# An antibody Fv against a cupin domain, mutant by mutant

The starting design is an antibody Fv that lays its long CDR-H3 loop across several strands and loops of a cupin type-2 domain-containing protein from Pseudomonadota. All structures and outcomes here come from a predictive model, and no binding has been measured.

Target: MRPEYGVLVCRLLEHLPKPVATGFGTSIVEVVPGGAVDLHSHHEHELWVLISGSGLFEADGQTTPVTGTMLFYIAPHQMHAIRNTDPEISLNFLSMWWD

Starting design: VH: EVQLVESGGGLVQPGGSLRLSCAASGFKIKYLYINWVRQAPGKGLEWVGEIESKRFGSTTHYAESVKGRFTISRDDSKNSLYLQMNSLKTEDTAVYYCARRNPVLIRGGRRKGGLDPWGQGTTVTVSS VL: DIVMTQTPLSLSVTPGQPASISCKSSQSVVDSDGNTYLNWVLQKPGQSPQRLIYEVSNRHSGVPDRFSGSGSGTDFTLKISRVEAEDVGVYYCMQLLELITFGQGTKLEIK

Predicted starting complex, target first:
């Protein structure tokens, strides 16, 4: 089993009653209190839709406070990160990615 | 701001024991993976071990050079991590760092990220 | 264990000149999805280690663009295009695919 590293992931399409060939993947992500998804990049397009909690989103050297429901588009090879700045409450978002 | 601060280093004789502490601020250590890395005088960095988050049962991993002699533990009430070092040898002389491991997220999968932050280090000297 | 081997172990460079450090792993540090778990850290004199490069070629925030990383599979390189006095220290490659192992370090000095 792969270690969680303070991030929990539930892949959504595998839970559908019937297999669907969508061309994209999607998951719910939980970042534990004080945790982070470290700065990184990849070739896929990605959307992050904030569901609950608060924190700081970073892209291209700029940080954006995240509160409530927000959407971030991440372009191919764009450097991005997110931190949960709350010491008690998890940060949850929907991730969707495609080529 | 996340920080790690090591303490508890000192002089000890071969065969002795010592306990190092790593105090965390800005996050709760029970949710994260923390590593110990050491550096002998004039030598390179050597990974010592890792403790996994509480959700994974606080599983520990050790370098072969210290397995059976060193134990990593954490005290959630003090937000602190410990390295218990027993049966110390002169080759255990080093500066000991703690460092937090973070993940990255690719295709909805957690991937292993690097170590950040690092503490300032605490010095252990094992000598007669 | 994956063994990381750096060459050279020591470099003496005239300011303004380039430097190049090689790192080889005893086995692939690439996972089944093609991701490479190879980082570089720098330890300046009297300081704790700091992140420099992650995933082969990505500079950490605040790292000058004169630092660049490259490589694939088992062979990796860190380059400094023009060495400055502040670049003095020991450079380590590290793999993160299976636990963590460091190279021996490369000490960079100014002539």
């Amino acid at each position: 089993m792969r270690p969680e590293y303070g991030v929990l992931v539930c892949r959504l399409l595998e839970h559908l009653p019937k297999p669907v060939a969508t061309g994209f993947g999607t998951s719910i992500v939980e970042v534990v209190p004080g945790g982070a998804v470290d700065l990184h990049s990849h070739h896929e397009h990605e959307l992050w839709v904030l569901i609950s909690g608060s924190g700081l989103f970073e892209a291209d050297g700029q940080t954006t406070p995240v509160t409530g429901t927000m959407l971030f588009y991440i372009a191919p090879h764009q450097m991005h990160a997110i931190r949960n700045t709350d010491p008690e409450i998890s940060l949850n978002f929907l991730s969707m990615w495609w080529d | 701001e996340v920080q790690l601060v090591e303490s508890g280093g000192g002089l000890v004789q071969p065969g002795g024991s010592l306990r190092l502490s790593c105090a965390a601020s800005g996050f709760k250590i029970k949710y994260l993976y923390i590593n110990w890395v050491r550096q002998a005088p004039g030598k390179g960095l050597e990974w010592v071990g890792e403790i996994e988050s509480k959700r994974f049962g606080s599983t520990t991993h050790y370098a072969e050079s210290v397995k059976g002699r060193f134990t990593i533990s954490r005290d959630d009430s003090k937000n602190s991590l410990y390295l218990q070092m027993n049966s110390l040898k002169t080759e255990d002389t080093a500066v000991y760092y703690c460092a937090r491991r973070n993940p990255v997220l690719i295709r909805g999968g957690r991937r292993k990220g690097g170590l950040d932050p690092w503490g300032q280090g605490t010095t252990v000297t094992v000598s007669s | 264990d994956i063994v990381m081997t750096q060459t050279p172990l020591s470099l003496s460079v005239t300011p303004g000149q380039p430097a190049s450090i090689s790192c080889k792993s005893s086995q692939s540090v690439v996972d089944s999805d093609g991701n490479t778990y190879l980082n570089w850290v720098l330890q300046k004199p009297g300081q704790s280690p700091q992140r420099l490069i992650y995933e082969v070629s990505n500079r950490h925030s605040g790292v000058p663009d004169r630092f660049s990383g490259s490589g694939s599979g088992t062979d990796f390189t860190l380059k400094i295009s023009r060495v400055e006095a502040e670049d003095v220290g020991v450079y380590y490659c590290m793999q993160l695919l299976e636990l963590i192992t460091f190279g021996q370090g490369t000490k960079l000095e100014i002539k």

Numbering is sequential along each chain and follows no antibody scheme. In CDR-H3, heavy-chain N102 through I106 run alongside the target stretch from V37 to H42, making backbone hydrogen bonds along the way. Heavy-chain R107 forms a salt bridge with target E44 and rests against target W97. Heavy-chain Y33, R101, P103 and K112 surround target Y5, while CDR-H1 covers target V32 to G34. The light chain sits beside target D38 to H40 and M79.

## 1. Heavy-chain Y33->M/N102->G

Heavy-chain Y33 in CDR-H1 lies against target Y5, and N102 in CDR-H3 touches target D38. Replacing both is predicted to be very harmful, so the start remains the running best. The model cannot place this mutant reliably. Methionine removes an aromatic partner for target Y5 and glycine may loosen the loop, but their effects cannot be separated.

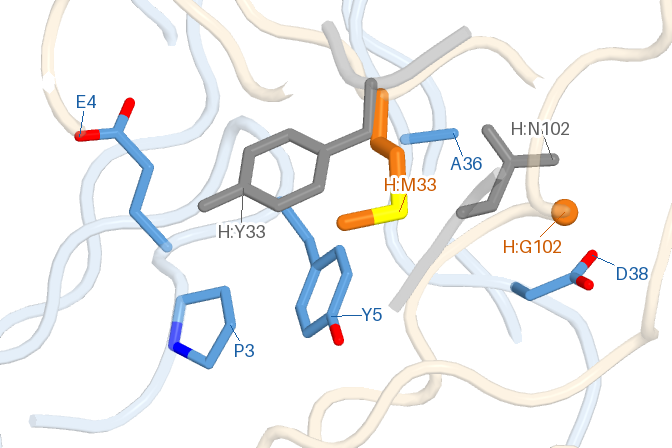
Heavy-chain Y33->M/N102->G laid onto the earlier pose, with old side chains gray, new ones orange and target residues, including Y5 and D38, blue. Throughout, dashed lines are the polar contacts of just the one model drawn; some don't hold up in repeat predictions, and the text doesn't count them.

## 2. Heavy-chain V104->S

This CDR-H3 valine sits against target D38 and H40. Serine is predicted to diminish binding and is not kept. No dependable pose emerges. Although both target neighbors are polar, they probably offer a surface that valine's methyl groups cover better than a small hydroxyl does.

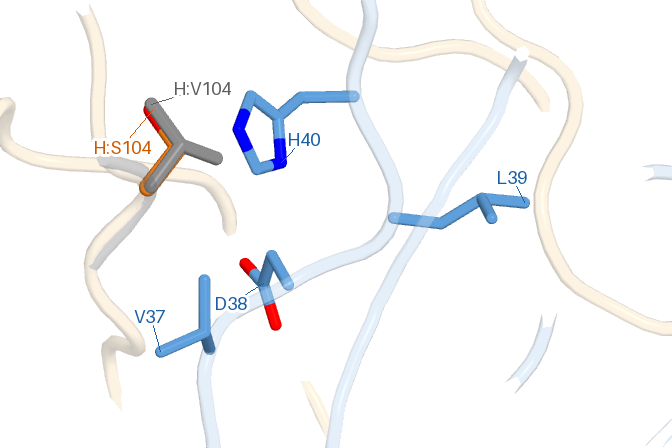
Heavy-chain V104->S beside target V37, D38, L39 and H40.

## 3. Heavy-chain L105->I/R110->P

In CDR-H3, L105 contacts target V29 and V37, and its backbone hydrogen-bonds to target H40. Heavy-chain R110 lies along target E4, V7 and V9 and hydrogen-bonds to the V7 backbone. The pair is predicted to boost binding and becomes the running best.

Isoleucine trades target V29 for V7 and keeps the other contacts. Proline touches the same residues as arginine, without the hydrogen bond. Elsewhere, the backbone of heavy-chain G108 gains a hydrogen bond to target S27, and light-chain Y54 leaves target M79. Proline may stiffen the loop in a useful shape, though this mutant alone cannot assign the credit.

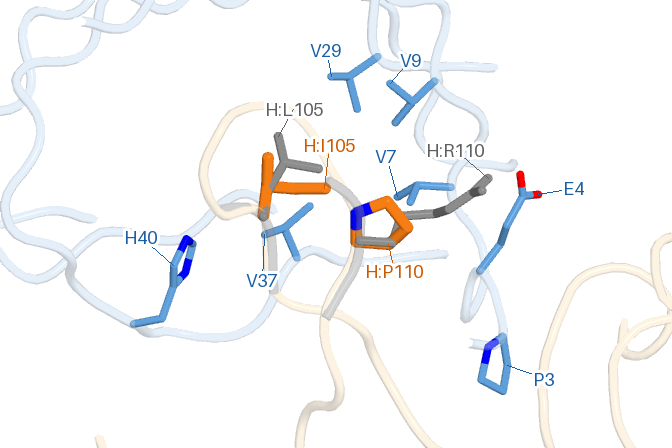
Heavy-chain L105->I/R110->P with target E4, V7, V9, V29, V37 and H40.

## 4. Heavy-chain V104->W

The valine touching target D38 and H40 now becomes tryptophan. Predicted binding diminishes sharply, and valine stays. The model finds no convincing placement, plausibly because the indole is too large for a spot where the loop runs close to the target. Together with the serine result, this suggests a need for a compact, nonpolar side chain.

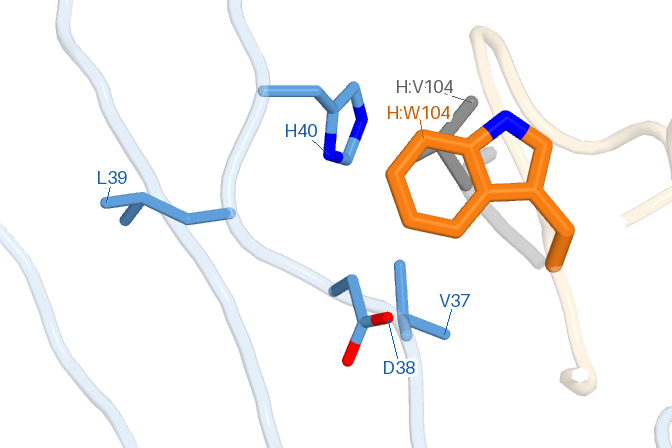
Heavy-chain V104->W next to target V37 through H40.

## 5. Heavy-chain R111->N/K112->A

In CDR-H3, R111 sits near the like-charged target R11, and K112 leans on target Y5. The double mutation is predicted to be harmful and is dropped.

Neither new residue holds a steady contact. Heavy-chain I105 and R107 lose their packing against target V7 and E44, respectively, and light-chain N58 loses target M79. Light-chain D33 gains a salt bridge to target R2, and light-chain Y54 a hydrogen bond to the target S41 backbone. These gains and any relief of repulsion apparently fail to repay the lost packing.

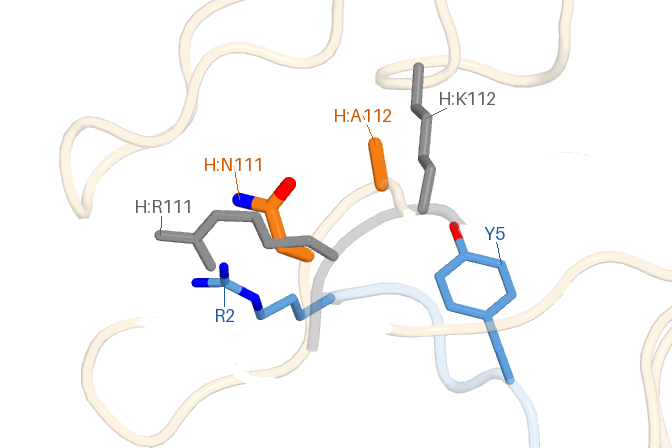
Heavy-chain R111->N/K112->A with target R2 and Y5.

## 6. Heavy-chain F27->Y/light-chain N58->I

Heavy-chain F27 in CDR-H1 covers target G34, while light-chain N58 in CDR-L2 meets target M79. Changing them together is predicted to diminish binding greatly, leaving the running best as it is. The pose is too uncertain to read contacts from. The added hydroxyl could crowd the target loop, or the branched isoleucine could fit poorly in CDR-L2.

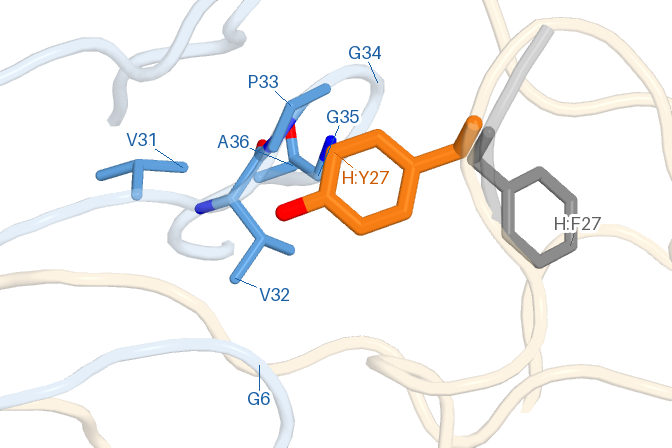
Heavy-chain F27->Y laid onto the earlier pose, near target V32, P33, G34 and G35.

## 7. Heavy-chain G108->P/G109->R

In CDR-H3, G108 hydrogen-bonds through its backbone to target S27, and G109 only grazes target V9 and R11. The mutations are predicted to be severely harmful, so both glycines stay. No reliable complex is modelled. Glycine permits tight turns and close approaches, and either proline's ring or arginine's bulk might prevent them.

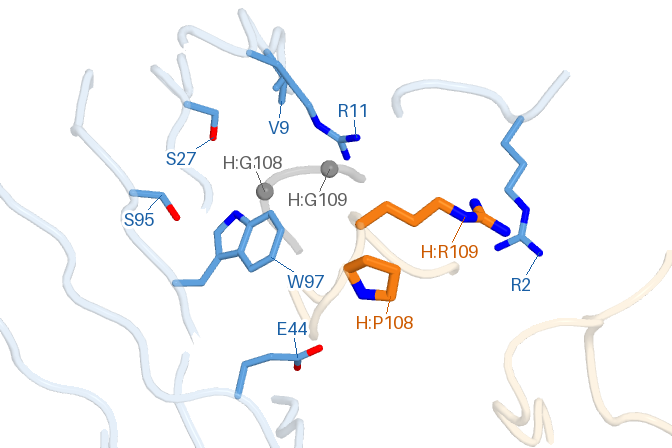
Heavy-chain G108->P/G109->R laid onto the earlier pose, with target V9, R11, S27 and W97.

## 8. Heavy-chain P103->L/G108->F

Heavy-chain P103 in CDR-H3 nestles against target Y5 and V7 and shares a backbone-to-backbone hydrogen bond with target D38. Heavy-chain G108 supplies the bond to target S27. Here binding is predicted to diminish steeply, and neither mutation is carried forward. The model does not settle on a pose. Both mutations add bulk and alter backbone preferences, so either could be responsible.

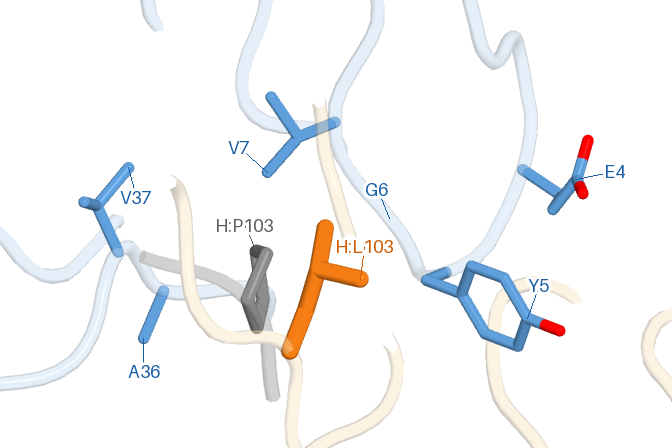
Heavy-chain P103->L among target Y5, V7, A36 and V37.

## 9. Heavy-chain F56->L/light-chain Y54->T

Heavy-chain F56 in CDR-H2 rests on target P3 and E4. In the running best, light-chain framework residue Y54 touches target D38 and L39 and hydrogen-bonds to D38. The pair is predicted to be helpful, and both mutations enter the running best.

Leucine makes no lasting contact, threonine just brushes target L39, and heavy-chain R55 loses a salt bridge to target E30. These losses do not explain the gain. Smaller residues at the edges might let the Fv settle more comfortably, but that is conjecture.

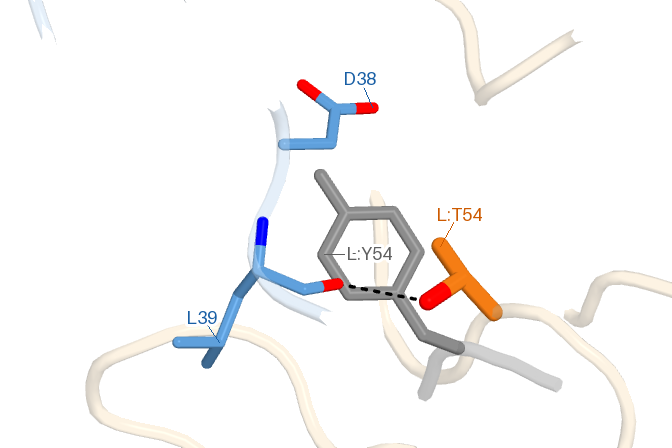
Light-chain Y54->T beside target D38 and L39.

## 10. Heavy-chain P103->Y/G108->F

Aromatic rings replace both the proline that contacts target Y5, V7 and D38 and the glycine bonded to target S27. This combination is predicted to be very harmful and is set aside. There is no trustworthy pose to inspect. It shares heavy-chain G108->F with mutant 8, which casts suspicion on the phenylalanine without isolating it.

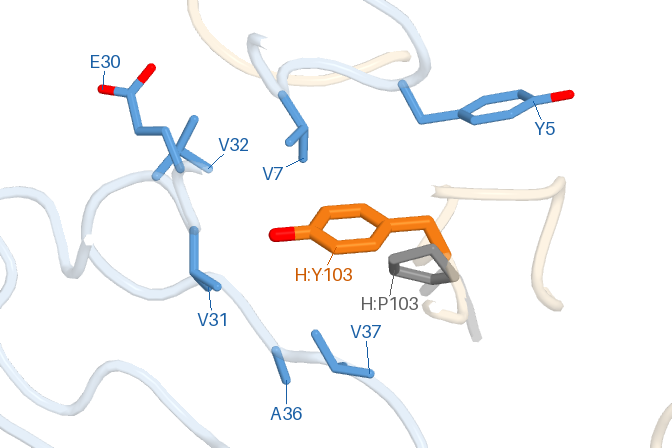
Heavy-chain P103->Y with target Y5, V7, E30 and V37.

## 11. Heavy-chain G108->Y

This time the glycine bonded to target S27 changes alone. Tyrosine is predicted to diminish binding strongly, so glycine remains. The new residue's backbone hydrogen-bonds to target R11 instead of S27, and heavy-chain P103 picks up target A36. The ring likely pushes this part of the loop away from the S27 strand, consistent with the poor showing of the mutants carrying proline or phenylalanine here.

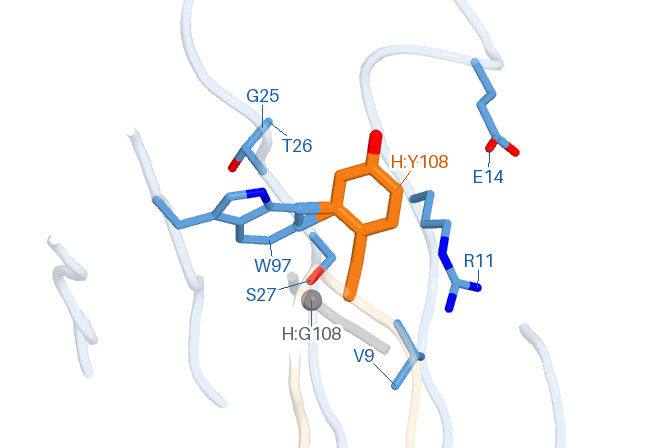
Heavy-chain G108->Y near target V9, R11, S27 and W97.

## 12. Heavy-chain R100->I/light-chain R59->F

Heavy-chain R100, at the base of CDR-H3, hydrogen-bonds to the backbone of target G34. Light-chain R59 in CDR-L2 makes only glancing contact with target L39 and M79. The predicted effect is highly harmful, and both arginines are retained. The mutant's placement is unresolved. Isoleucine's side chain cannot make the bond to G34, which is one plausible cause, but the light-chain mutation may also contribute.

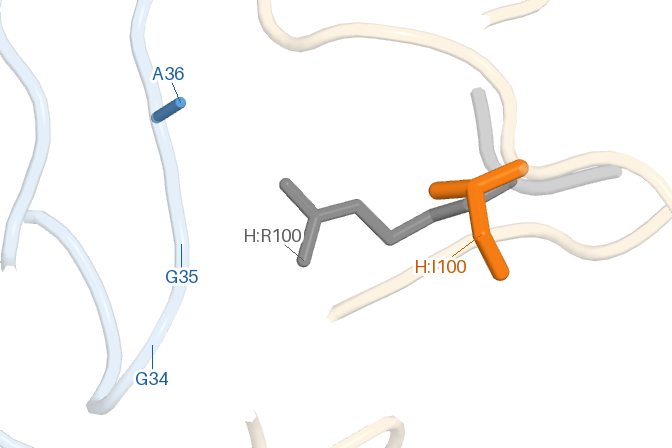
Heavy-chain R100->I laid onto the earlier pose, beside target G34, G35 and A36.

## 13. Heavy-chain N102->V

In the running best, this CDR-H3 asparagine both touches and hydrogen-bonds to target D38. Valine is predicted to be harmless but no better, so it is not adopted.

It lies against target A36 and D38, and heavy-chain I105 gains target V29. The hydrogen bonds to D38 from the asparagine and from the heavy-chain G114 backbone both disappear. Added packing seems to roughly balance the lost polar contacts.

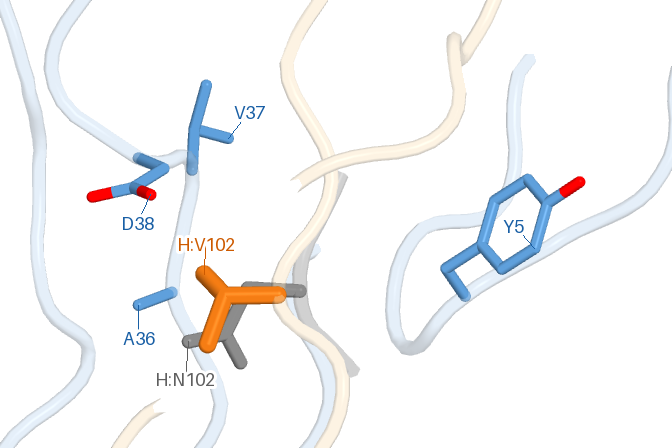
Heavy-chain N102->V with target Y5, A36, V37 and D38.

## 14. Heavy-chain Y33->F/G113->E

Heavy-chain Y33 contacts target Y5, while G113 in CDR-H3 scarcely reaches target D38. Together the mutations are predicted to diminish binding drastically, and the running best stands. The model offers no firm pose. Glutamate would bring a negative charge near target D38, an obvious suspect. Still, both mutants that alter heavy-chain Y33 fare badly, so its hydroxyl may matter too.

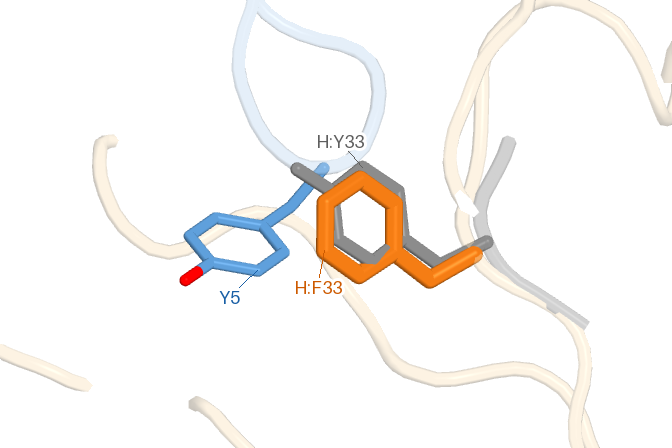
Heavy-chain Y33->F laid onto the earlier pose, next to target Y5.

## 15. Heavy-chain I105->L

This CDR-H3 isoleucine now touches target V37 and holds the backbone hydrogen bond to target H40. Returning to the starting leucine is predicted to boost binding, making this mutant the running best.

Leucine keeps those contacts and also reaches target V29 and F93, while heavy-chain P103 gains target A36. Because leucine branches farther from the backbone, it probably extends deeper into this hydrophobic patch. The result hints that heavy-chain R110->P drives the gain in mutant 3, although the background has since changed.

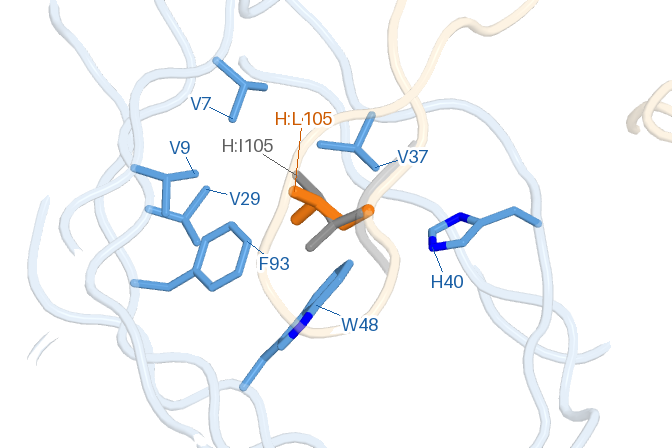
Heavy-chain I105->L among target V29, V37, H40, W48 and F93.

## 16. Heavy-chain K28->R/G113->R

Heavy-chain K28 in CDR-H1 forms a salt bridge with target E88, and heavy-chain G113 lightly touches target D38. Introducing the two arginines is predicted to be harmful, and neither is kept.

Heavy-chain R28 loses the salt bridge and merely skims target P33 and P87. Heavy-chain R113 finds no stable partner, and heavy-chain N102 loses its hydrogen bond to target D38. A positive charge near an acidic residue is apparently not enough unless the geometry also fits.

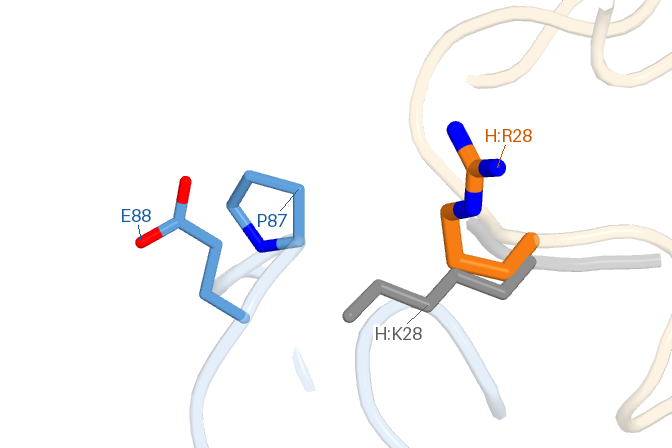
Heavy-chain K28->R beside target P87 and E88.

## 17. Heavy-chain P103->Y

This proline now contacts target Y5, V7 and A36, with its backbone bonded to that of target D38. On its own, tyrosine is predicted to be harmless, with no real gain, and proline stays.

Tyrosine preserves the backbone bond, lies against target V7 and V37, and hydrogen-bonds to the target E30 backbone. Heavy-chain L32 gains target V32, and heavy-chain R55 touches target G6 and bonds to its backbone. There appears to be room for a ring here, which points to heavy-chain G108->F as the main problem in mutant 10 and possibly in mutant 8.

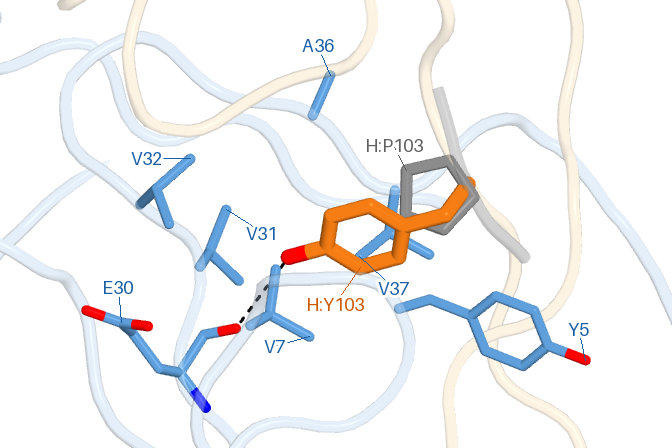
Heavy-chain P103->Y near target V7, E30, V32 and V37.

## What the predictions favor

The best design overall is mutant 15, which is predicted to bind far better than the start. It carries heavy-chain F56->L/R110->P and light-chain Y54->T.

Final design: VH: EVQLVESGGGLVQPGGSLRLSCAASGFKIKYLYINWVRQAPGKGLEWVGEIESKRLGSTTHYAESVKGRFTISRDDSKNSLYLQMNSLKTEDTAVYYCARRNPVLIRGGPRKGGLDPWGQGTTVTVSS VL: DIVMTQTPLSLSVTPGQPASISCKSSQSVVDSDGNTYLNWVLQKPGQSPQRLITEVSNRHSGVPDRFSGSGSGTDFTLKISRVEAEDVGVYYCMQLLELITFGQGTKLEIK

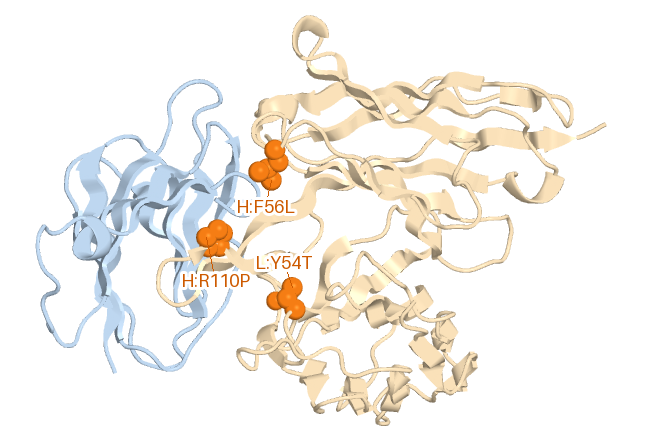
The whole final complex, with the target pale blue, the binder pale orange and the side chains that differ from the start as orange spheres.

The final interface is confidently modelled, and CDR-H3 carries most of it. In the heavy chain, the predictions favor a compact valine at 104 against target D38 and H40, a leucine at 105 reaching target V29, V37 and F93, and a glycine at 108 beside target S27. Proline at heavy-chain 110, over target E4 and V9, probably helps. There is some freedom at heavy-chain 102, which accepts asparagine or valine, and at 103, which accepts proline or tyrosine.

Around that core, the predictions favor keeping heavy-chain Y33 and K112 on target Y5, heavy-chain F27 and R100 at target G34, and heavy-chain K28 paired with target E88. They also favor smaller residues over the aromatics at heavy-chain 56 and light-chain 54. All of these preferences rest on double mutants, so they are less certain. The salt bridges from heavy-chain R107 to target E44 and from light-chain R51 to target D38 persist, but no mutant tests them.

The changes to avoid, by these predictions, are bulk at heavy-chain 108, a very large or a small polar residue at heavy-chain 104, and probably a charged residue of either sign in place of heavy-chain G113.